The binder covers a mixed surface on a bacterial DUF3870 domain-containing protein: a helix bearing histidines and hydrophobic side chains, the loop that follows it, and a nonpolar stretch of strand, with charged residues among them. The binder is a nanobody that reaches this surface with all three CDR loops and part of its framework. All structures and binding outcomes here are a model's predictions, not measurements.

Target sequence: MEGINTIFIAGHARLPQGMAAKSMFETLTVTAEVDRKYGVIIDASCTLATEHGREFIGHLLKGFSVKDDVEKMTQVIQEHYRGKATNALTAAIKDLEVQYKGI

Starting nanobody: QWQLVESGGGLVQAGGSLRLSCTASGFTSDILLMGWYRQTAGNEREWVAFIRYLVSTKYADSVKGRFTISRDNAKNTVYLQMNSLKPEDTAVYYCAADVLSGNRIDEYWGQGTPVTVSS

The two are predicted to dock like this:
């Protein structure tokens, strides 16, 4: 696989307390394929329950750097996604930065 | 109806330059991202450059410093200026756009424009 310059990283956050959330998923995960040098998101997904939600979040994050653009990504999530998982998504995105920088 | 139309591809000698254009036609004010990908025969498409509106440009490491992505807001057109071309830049170049329509994001692709860099 000569020429591969990307890595796959994951950031995690706990979901808000609740019986339904606790019974199935205790953590929200955001995953991203990023370029190694600059942390630019080429592709992203997450563990939201629906395919539409996973695709929507992935497209909102594409093109940002997990190294430099965390605040901008948080703002975009808050502007375009309202739901129980908003705070968990933003926390998982901050954890992506931690994971990227620990490489 | 949405369309992305690429132009500007062709044959160029190594060390030369080309400028690709991608024009988005249709009615939209909510393009989140436009970018360029490239594909060699038998391989997956690989990312080249992104431009997010009102934020910044991003480049793959293999092209940074040689390629520049820019836009003309009045024409809904994104350009890829490719300088110091190498034979390994030979590929079909595709324009892509992520467009926000209400609560959906749709991904659009151009038809591709071939670029050949000869030794």
């Amino acid at each position: 696989m000569e020429g591969i310059n990307t890595i796959f990283i994951a950031g995690h956050a706990r979901l808000p307390q609740g019986m339904a959330a606790k019974s199935m998923f205790e953590t929200l995960t955001v995953t991203a394929e990023v370029d190694r040098k600059y942390g630019v998101i080429i592709d992203a997904s997450c563990t939201l329950a629906t395919e539409h939600g996973r695709e929507f979040i992935g497209h909102l994050l594409k093109g940002f750097s997990v190294k430099d653009d965390v605040e901008k990504m948080t703002q975009v999530i808050q502007e375009h996604y309202r739901g129980k998982a908003t705070n968990a998504l933003t926390a998982a995105i901050k954890d992506l930065e931690v994971q990227y920088k620990g490489i | 109806q949405w369309q992305l139309v690429e132009s500007g591809g062709g044959l160029v000698q190594a060390g030369g330059s080309l400028r690709l254009s991608c024009t988005a036609s249709g009615f939209t004010s909510d393009i989140l991202l436009m970018g360029w990908y490239r594909q060699t025969a038998g391989n997956e498409r690989e990312w080249v450059a992104f431009i997010r509106y009102l934020v910044s440009t991003k480049y793959a490491d293999s092209v940074k410093g040689r390629f520049t992505i820019s836009r003309d807001n009045a024409k809904n057109t994104v350009y890829l200026q490719m300088n110091s071309l190498k034979p390994e830049d030979t590929a079909v170049y595709y324009c892509a756009a992520d467009v926000l329509s209400g609560n959906r994001i749709d991904e659009y692709w151009g038809q591709g424009t071939p670029v050949t860099v000869s030794s």

Numbering is sequential along each chain and follows no antibody scheme. Each step makes one or more swaps in the template, the best design so far.

## Step 1: Phe50Arg + Tyr59Phe

In CDR2, Phe50 rests on target Val40, Ile42, Lys62 and Gly63, while binder Tyr59 grazes target Tyr38. This variant may well bind far less tightly than the template. It has no reliable predicted placement. Burying a charge against nonpolar strand residues is a plausible cause, though the two swaps are not separated.

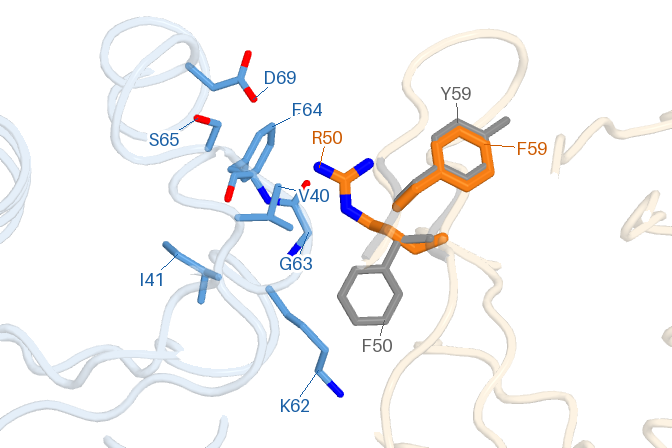
Phe50Arg + Tyr59Phe overlaid on the template's pose, with old side chains gray, new ones orange and target residues, including Val40, Lys62 and Gly63, blue. The close-ups each come from a single predicted structure, whose polar contacts are dashed; the discussion ignores those that don't recur across predictions.

## Step 2: Asp98Glu + Glu107Ile

In CDR3, Asp98 and Glu107 both touch target His59 and form salt bridges with target Lys62, and Asp98 also hydrogen-bonds to that histidine. The swaps are predicted to leave the nanobody better able to bind, and both enter the template.

Glu98 keeps the aspartate's interactions and also lies against Lys62, while Ile107 touches only His59. The backbone of binder Leu54 gains a hydrogen bond to target Lys72. The longer acid may serve Lys62 well enough alone, but either swap could account for the gain.

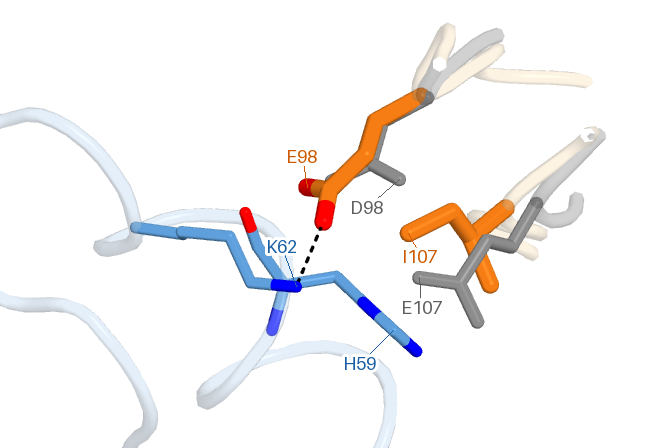
Asp98Glu + Glu107Ile beside target His59 and Lys62.

## Step 3: Leu54Gly

Leu54 in CDR2 meets target Lys72 through its backbone. Against the template, the variant's predicted binding is much weaker. No dependable complex emerges. Glycine could make the same backbone bond, so added loop flexibility is a likelier cause.

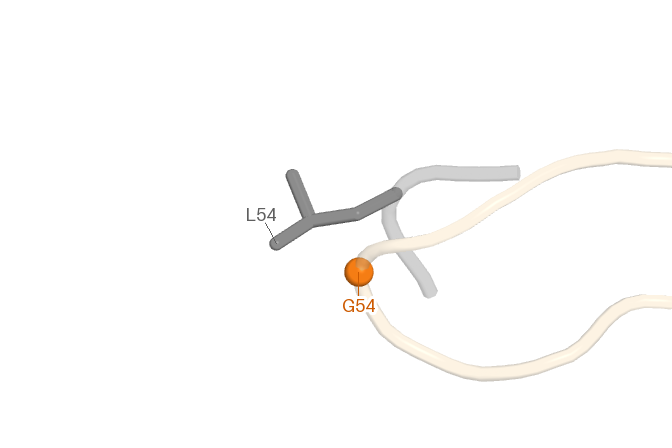
Leu54Gly, with no target residue near enough to draw.

## Step 4: Ile105Thr

Ile105 in CDR3 sits on Phe56, His59 and Leu60 of the target helix. Taken alone, Ile105Thr is expected to loosen binding greatly. The model cannot place this nanobody with confidence. Threonine's hydroxyl may lose its water without finding a partner on this largely hydrophobic patch.

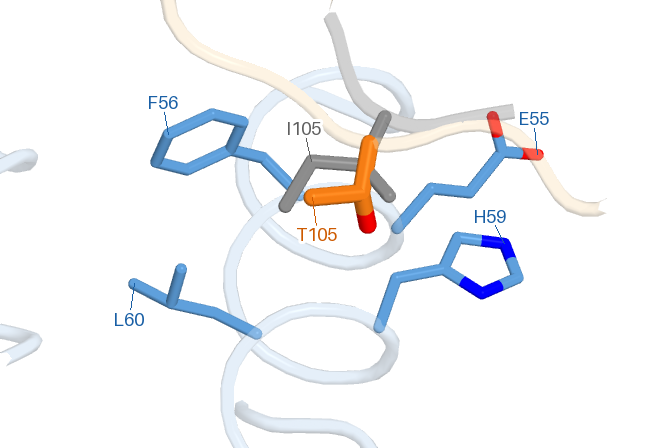
Ile105Thr overlaid on the template's pose near target Phe56, His59 and Leu60.

## Step 5: Thr57Pro

Thr57 in CDR2 has no lasting contact with the target. The swap is computed to leave the nanobody better able to bind, and Pro57 joins the template.

Proline makes no steady contact either, and the contacts from binder Leu54 to target Lys72 and binder Ile107 to target His59 disappear. The contacts do not explain the gain; proline may stiffen CDR2 in a useful shape.

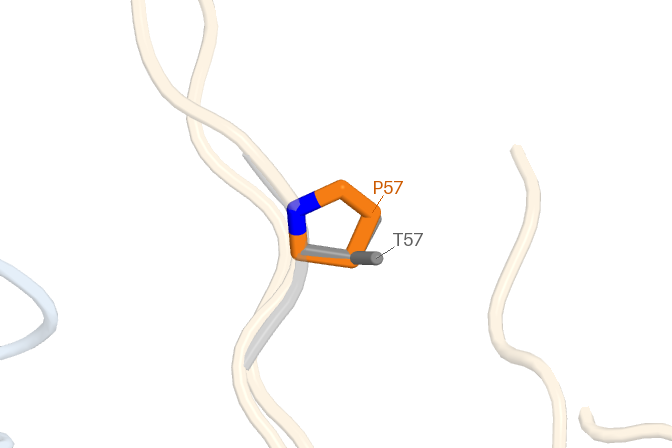
Thr57Pro, with no target residue within drawing range.

## Step 6: Lys58Tyr

Lys58 in CDR2 lies along target Val40 and Ser65 and forms a salt bridge with target Asp69. Compared with the template, the variant is modelled as binding far more weakly. Its position on the target is uncertain. Tyrosine removes the charge pairing and adds a broad ring, and either could be costly.

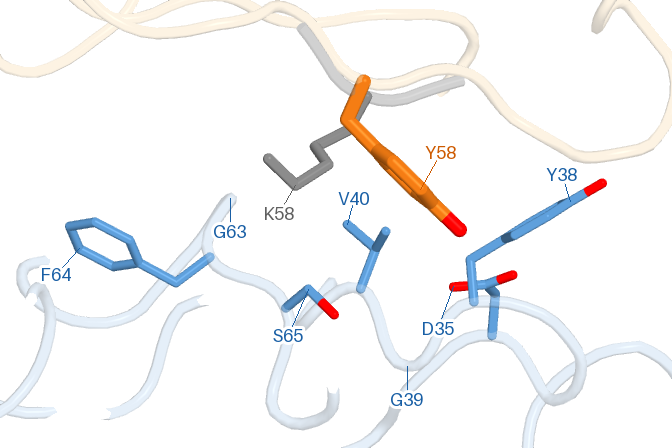
Lys58Tyr overlaid on the template's pose near target Tyr38, Val40 and Ser65.

## Step 7: Lys58Phe

The same binder lysine, partner to target Asp69, becomes phenylalanine. This variant may well bind much less tightly than the template, and no convincing complex is predicted. Rings with and without a hydroxyl fare alike, which points to a need for lysine's charge or slender shape.

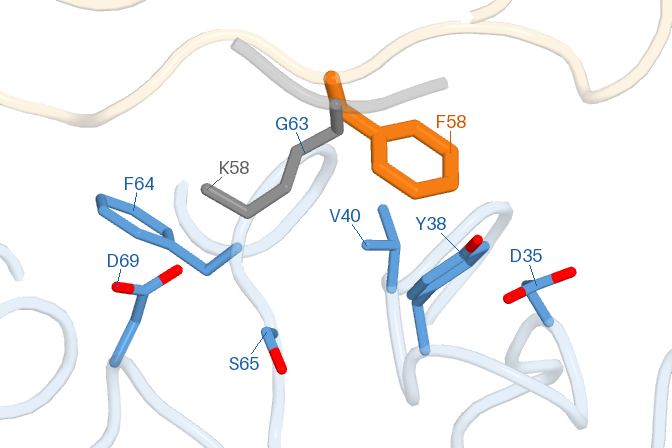
Lys58Phe beside target Val40, Ser65 and Asp69.

## Step 8: Tyr53Lys + Val55Lys

In CDR2, Tyr53 has no persistent partner, while Val55 touches target Phe64, Asp69 and Lys72. The pair is predicted to leave the nanobody far less able to bind. The model settles on no clear arrangement. Binder Lys55 may be repelled by target Lys72, though the other swap could contribute.

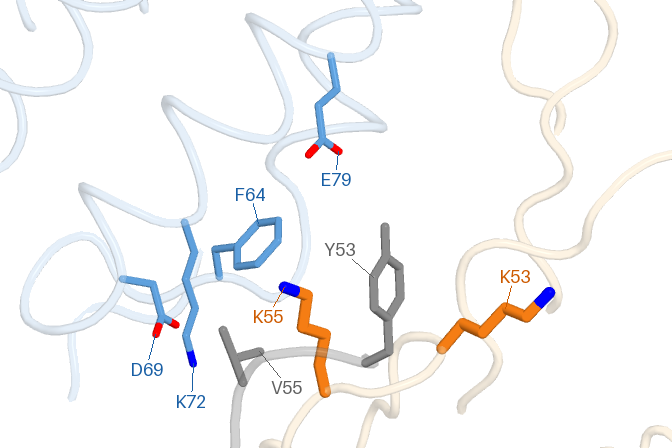
Tyr53Lys + Val55Lys with target Phe64, Asp69, Lys72 and Glu79.

## Step 9: Asp30Arg

Asp30 in CDR1 makes no steady target contact. Variant and template are predicted to bind about the same, so the template stays.

Arg30 forms a salt bridge with target Glu79 and a hydrogen bond to target His80. Binder Leu54 regains its bond to target Lys72, but binder Val55 loses touch with target Asp69 and Lys72. These changes may cancel, or an exposed salt bridge may add little.

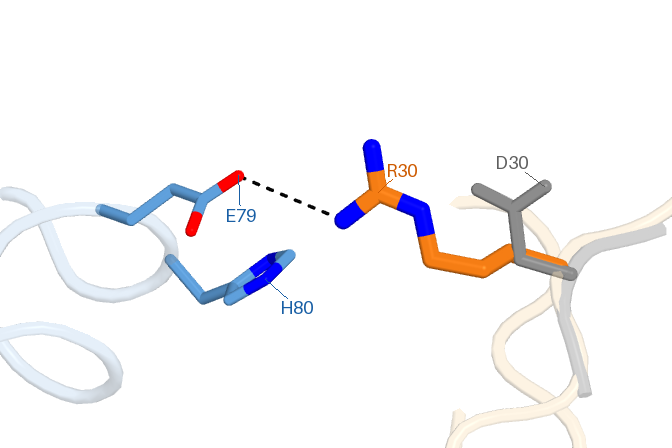
Asp30Arg beside target Glu79 and His80.

## Step 10: Asp30Arg + Asn103Gly

The Asp30 swap returns alongside one at CDR3 Asn103, whose backbone hydrogen-bonds to target His52. By prediction, this variant may well bind about as tightly as the template, and it is not kept.

Gly103 preserves the backbone bond, suggesting that the asparagine side chain is dispensable. Arg30 again pairs with target Glu79, now without the bond to target His80, and the shifts at binder Leu54 and Val55 recur.

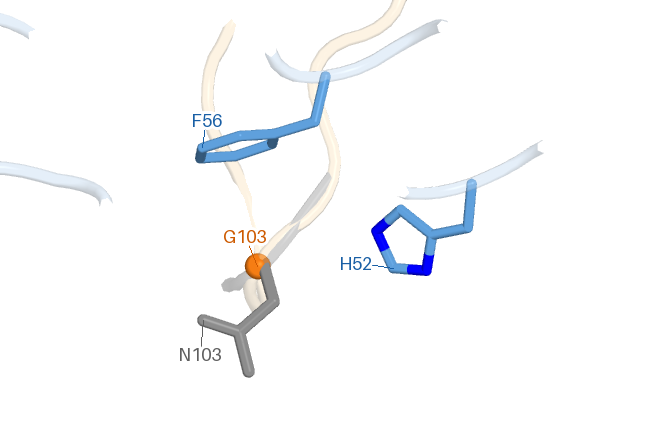
Asn103Gly beside target His52 and Phe56.

## Step 11: Leu32Gly + Leu33Phe

In CDR1, Leu32 brushes target Leu60 and Leu33 leans on target Lys62. The swaps are expected to leave the nanobody about as able to bind, and neither is carried forward.

Gly32 has no stable contact, while Phe33 covers target Lys62 and Gly63. Binder Leu100 reaches target His80 and binder Ile107 regains target His59, but binder Phe50 loses Lys62. The new ring may simply take over packing that Phe50 supplies in the template.

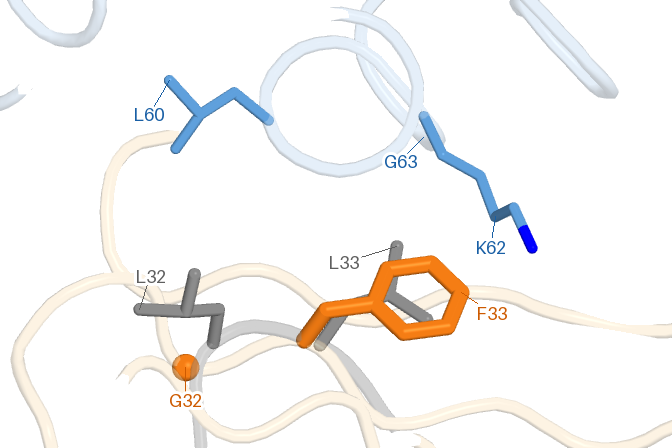
Leu32Gly + Leu33Phe with target Leu60, Lys62 and Gly63.

## Step 12: Glu98Tyr

Binder Glu98 hydrogen-bonds to target His59 and pairs with target Lys62. Set against the template, the variant has far weaker computed binding. No trustworthy placement results. A bulky, neutral ring probably cannot replace a carboxylate beside this histidine and lysine.

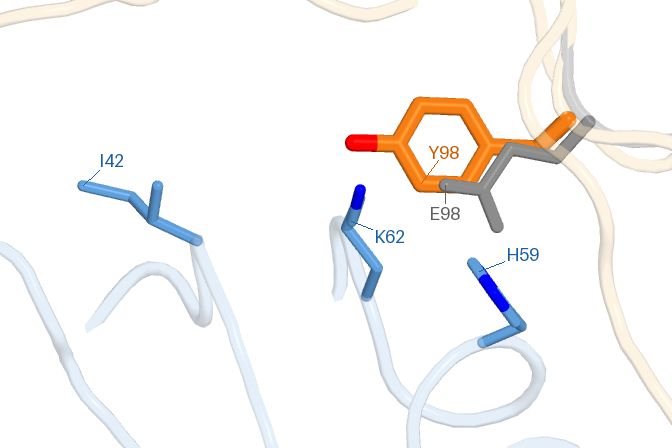
Glu98Tyr overlaid on the template's pose near target Ile42, His59 and Lys62.

## Step 13: Arg52Leu + Lys58Thr

Arg52 in CDR2 hydrogen-bonds to the target backbone at Leu60 and Lys62 and lies over target Gly63 and Phe64. Binder Lys58 pairs with target Asp69. Together, the swaps are predicted to loosen binding greatly. The bound arrangement is unresolved. Leucine cannot donate those hydrogen bonds and threonine cannot form the salt bridge, so either loss may be responsible.

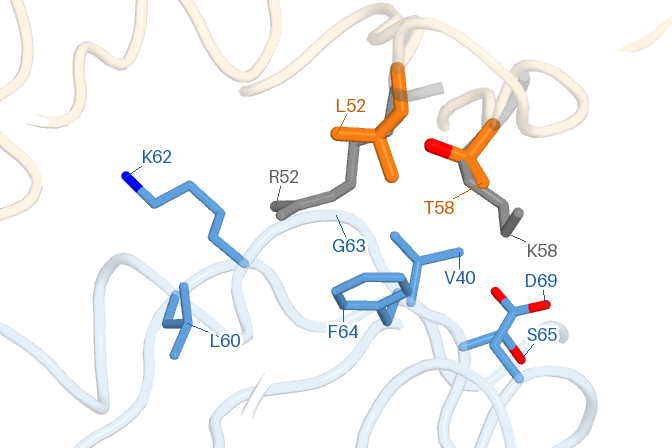
Arg52Leu + Lys58Thr overlaid on the template's pose near target Leu60, Lys62 and Asp69.

## Step 14: Phe50Met + Arg52Lys

Binder Phe50 covers target Val40, Lys62 and Gly63, next to where binder Arg52 grips the target backbone. The variant is modelled as much less able to bind.

Met50 only skims target Ile41 and Gly63. Binder Lys52 still bonds to target Lys62 and touches Phe64, but misses Leu60 and Gly63. Binder Val55 and Lys58 also lose contacts. Keeping hydrophobicity and charge seems insufficient: the flat ring, arginine's forked tip or both appear to matter.

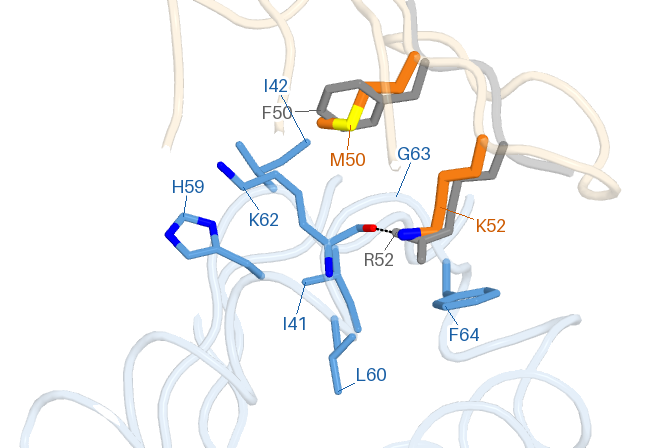
Phe50Met + Arg52Lys with target Ile41, Leu60, Lys62, Gly63 and Phe64.

## Step 15: Leu33Phe + Ile105Phe

Binder Leu33 touches target Lys62, and binder Ile105 meets target Phe56, His59 and Leu60. In the model, this variant binds far less tightly than the template.

Both rings keep the old partners and only binder Phe50's contact with Lys62 is lost, so the contacts explain little. Since Phe33 is tolerated in step 11, crowding by Phe105 is plausible, but that swap is not isolated.

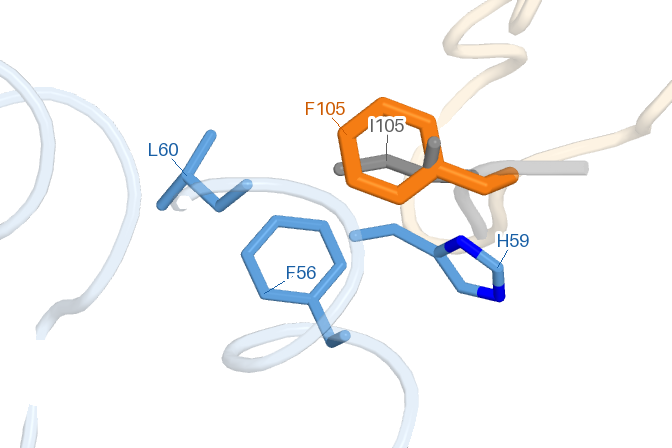
Ile105Phe against target Phe56, His59 and Leu60.

## Step 16: Val55Lys

Binder Val55, which rests on target Phe64, Asp69 and Lys72, now changes alone. The swap is expected to leave the nanobody far less able to bind. It yields no credible placement and is enough to reproduce the loss in step 8. Despite nearby Asp69, a long cation seems ill suited to a spot bordered by Phe64 and Lys72.

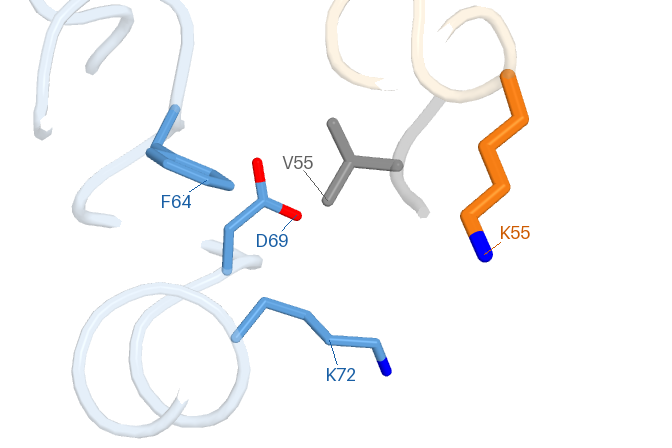
Val55Lys overlaid on the template's pose near target Phe64, Asp69 and Lys72.

## Step 17: Phe50Tyr

This swap adds a hydroxyl to the binder ring lying on target Val40, Lys62 and Gly63. Relative to the template, predicted binding is much weaker. The model finds no secure fit. The site may have neither room nor a hydrogen-bond partner for a polar atom at the ring's tip.

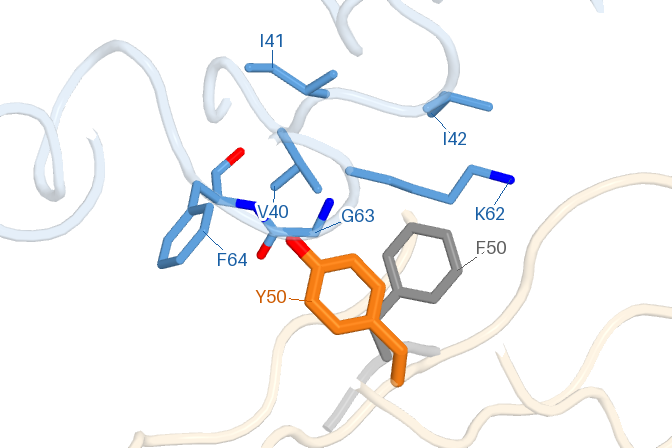
Phe50Tyr overlaid on the template's pose near target Val40, Ile42, Lys62 and Gly63.

## Step 18: Val55Thr

Binder Val55 trades a methyl for a hydroxyl where it meets target Phe64, Asp69 and Lys72. Taken alone, the swap is predicted to make binding less tight.

Thr55 keeps Phe64 and Lys72 but loses Asp69, while binder Leu54 recovers its backbone bond to Lys72. The loss is milder than with lysine, suggesting that compact shape and nonpolar character both count.

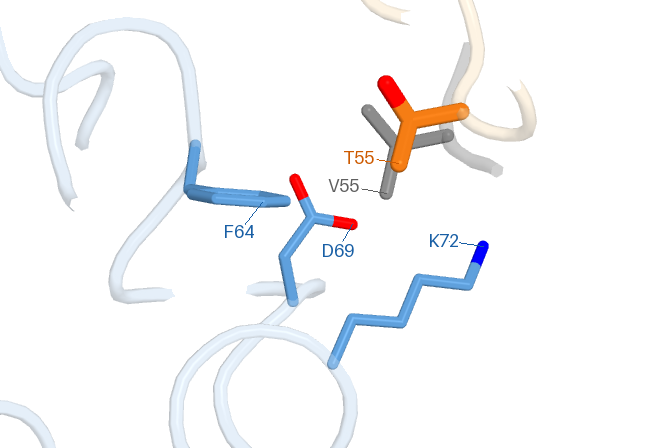
Val55Thr beside target Phe64, Asp69 and Lys72.

## Step 19: Ile105Ala

Binder Ile105, on target Phe56, His59 and Leu60, is trimmed to a methyl side chain. The variant is computed to be about as able to bind, and the template stays.

Ala105 keeps Phe56 and His59 but loses Leu60. Binder Leu100 picks up target His80 and binder Ile107 touches His59, perhaps compensating. Threonine's problem in step 4 therefore looks more like polarity than lost bulk.

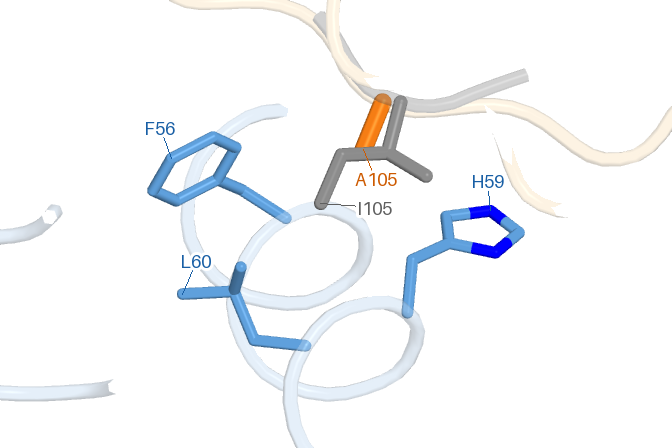
Ile105Ala with target Phe56, His59 and Leu60.

## What this target wants

The best design carries Thr57Pro + Asp98Glu + Glu107Ile. It is predicted to bind far better than the starting nanobody, with moderate confidence in the modelled interface.

Final nanobody: QWQLVESGGGLVQAGGSLRLSCTASGFTSDILLMGWYRQTAGNEREWVAFIRYLVSPKYADSVKGRFTISRDNAKNTVYLQMNSLKPEDTAVYYCAAEVLSGNRIDIYWGQGTPVTVSS

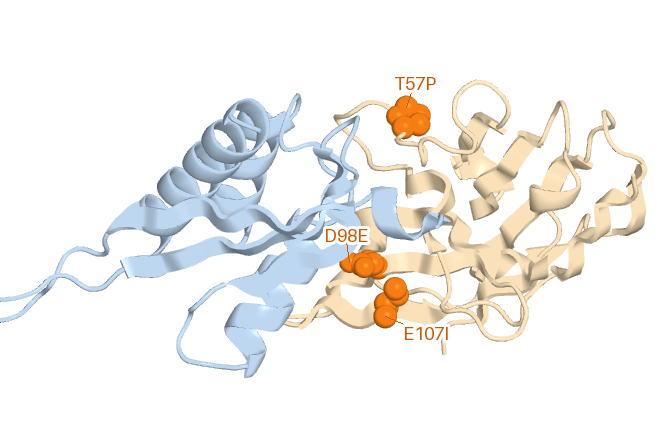
The final complex, with the target pale blue, the binder pale orange and side chains that differ from the start as orange spheres.

In CDR2, the predictions favor Phe50 on target Val40 and Gly63, Arg52 bonded to the target backbone, a compact nonpolar Val55 by target Phe64, and Lys58 paired with target Asp69. The case for Arg52 rests on its contacts and on paired swaps. Leu54 and Pro57 may support the loop's shape.

In CDR3, they favor an acid at position 98 facing target His59 and Lys62, best as Glu98 together with Ile107, and isoleucine or alanine at 105 against the target helix. Framework Trp47 covers target Val40 and Ile42, and framework Asp61 pairs with target Lys37, but neither is tested by a swap.

The predictions argue against polar groups at binder positions 50, 55 and 105, aromatic rings at 58, 98 and possibly 105, and glycine at 54. CDR1 tolerates the changes tried, but its added contacts bring no predicted gain in binding.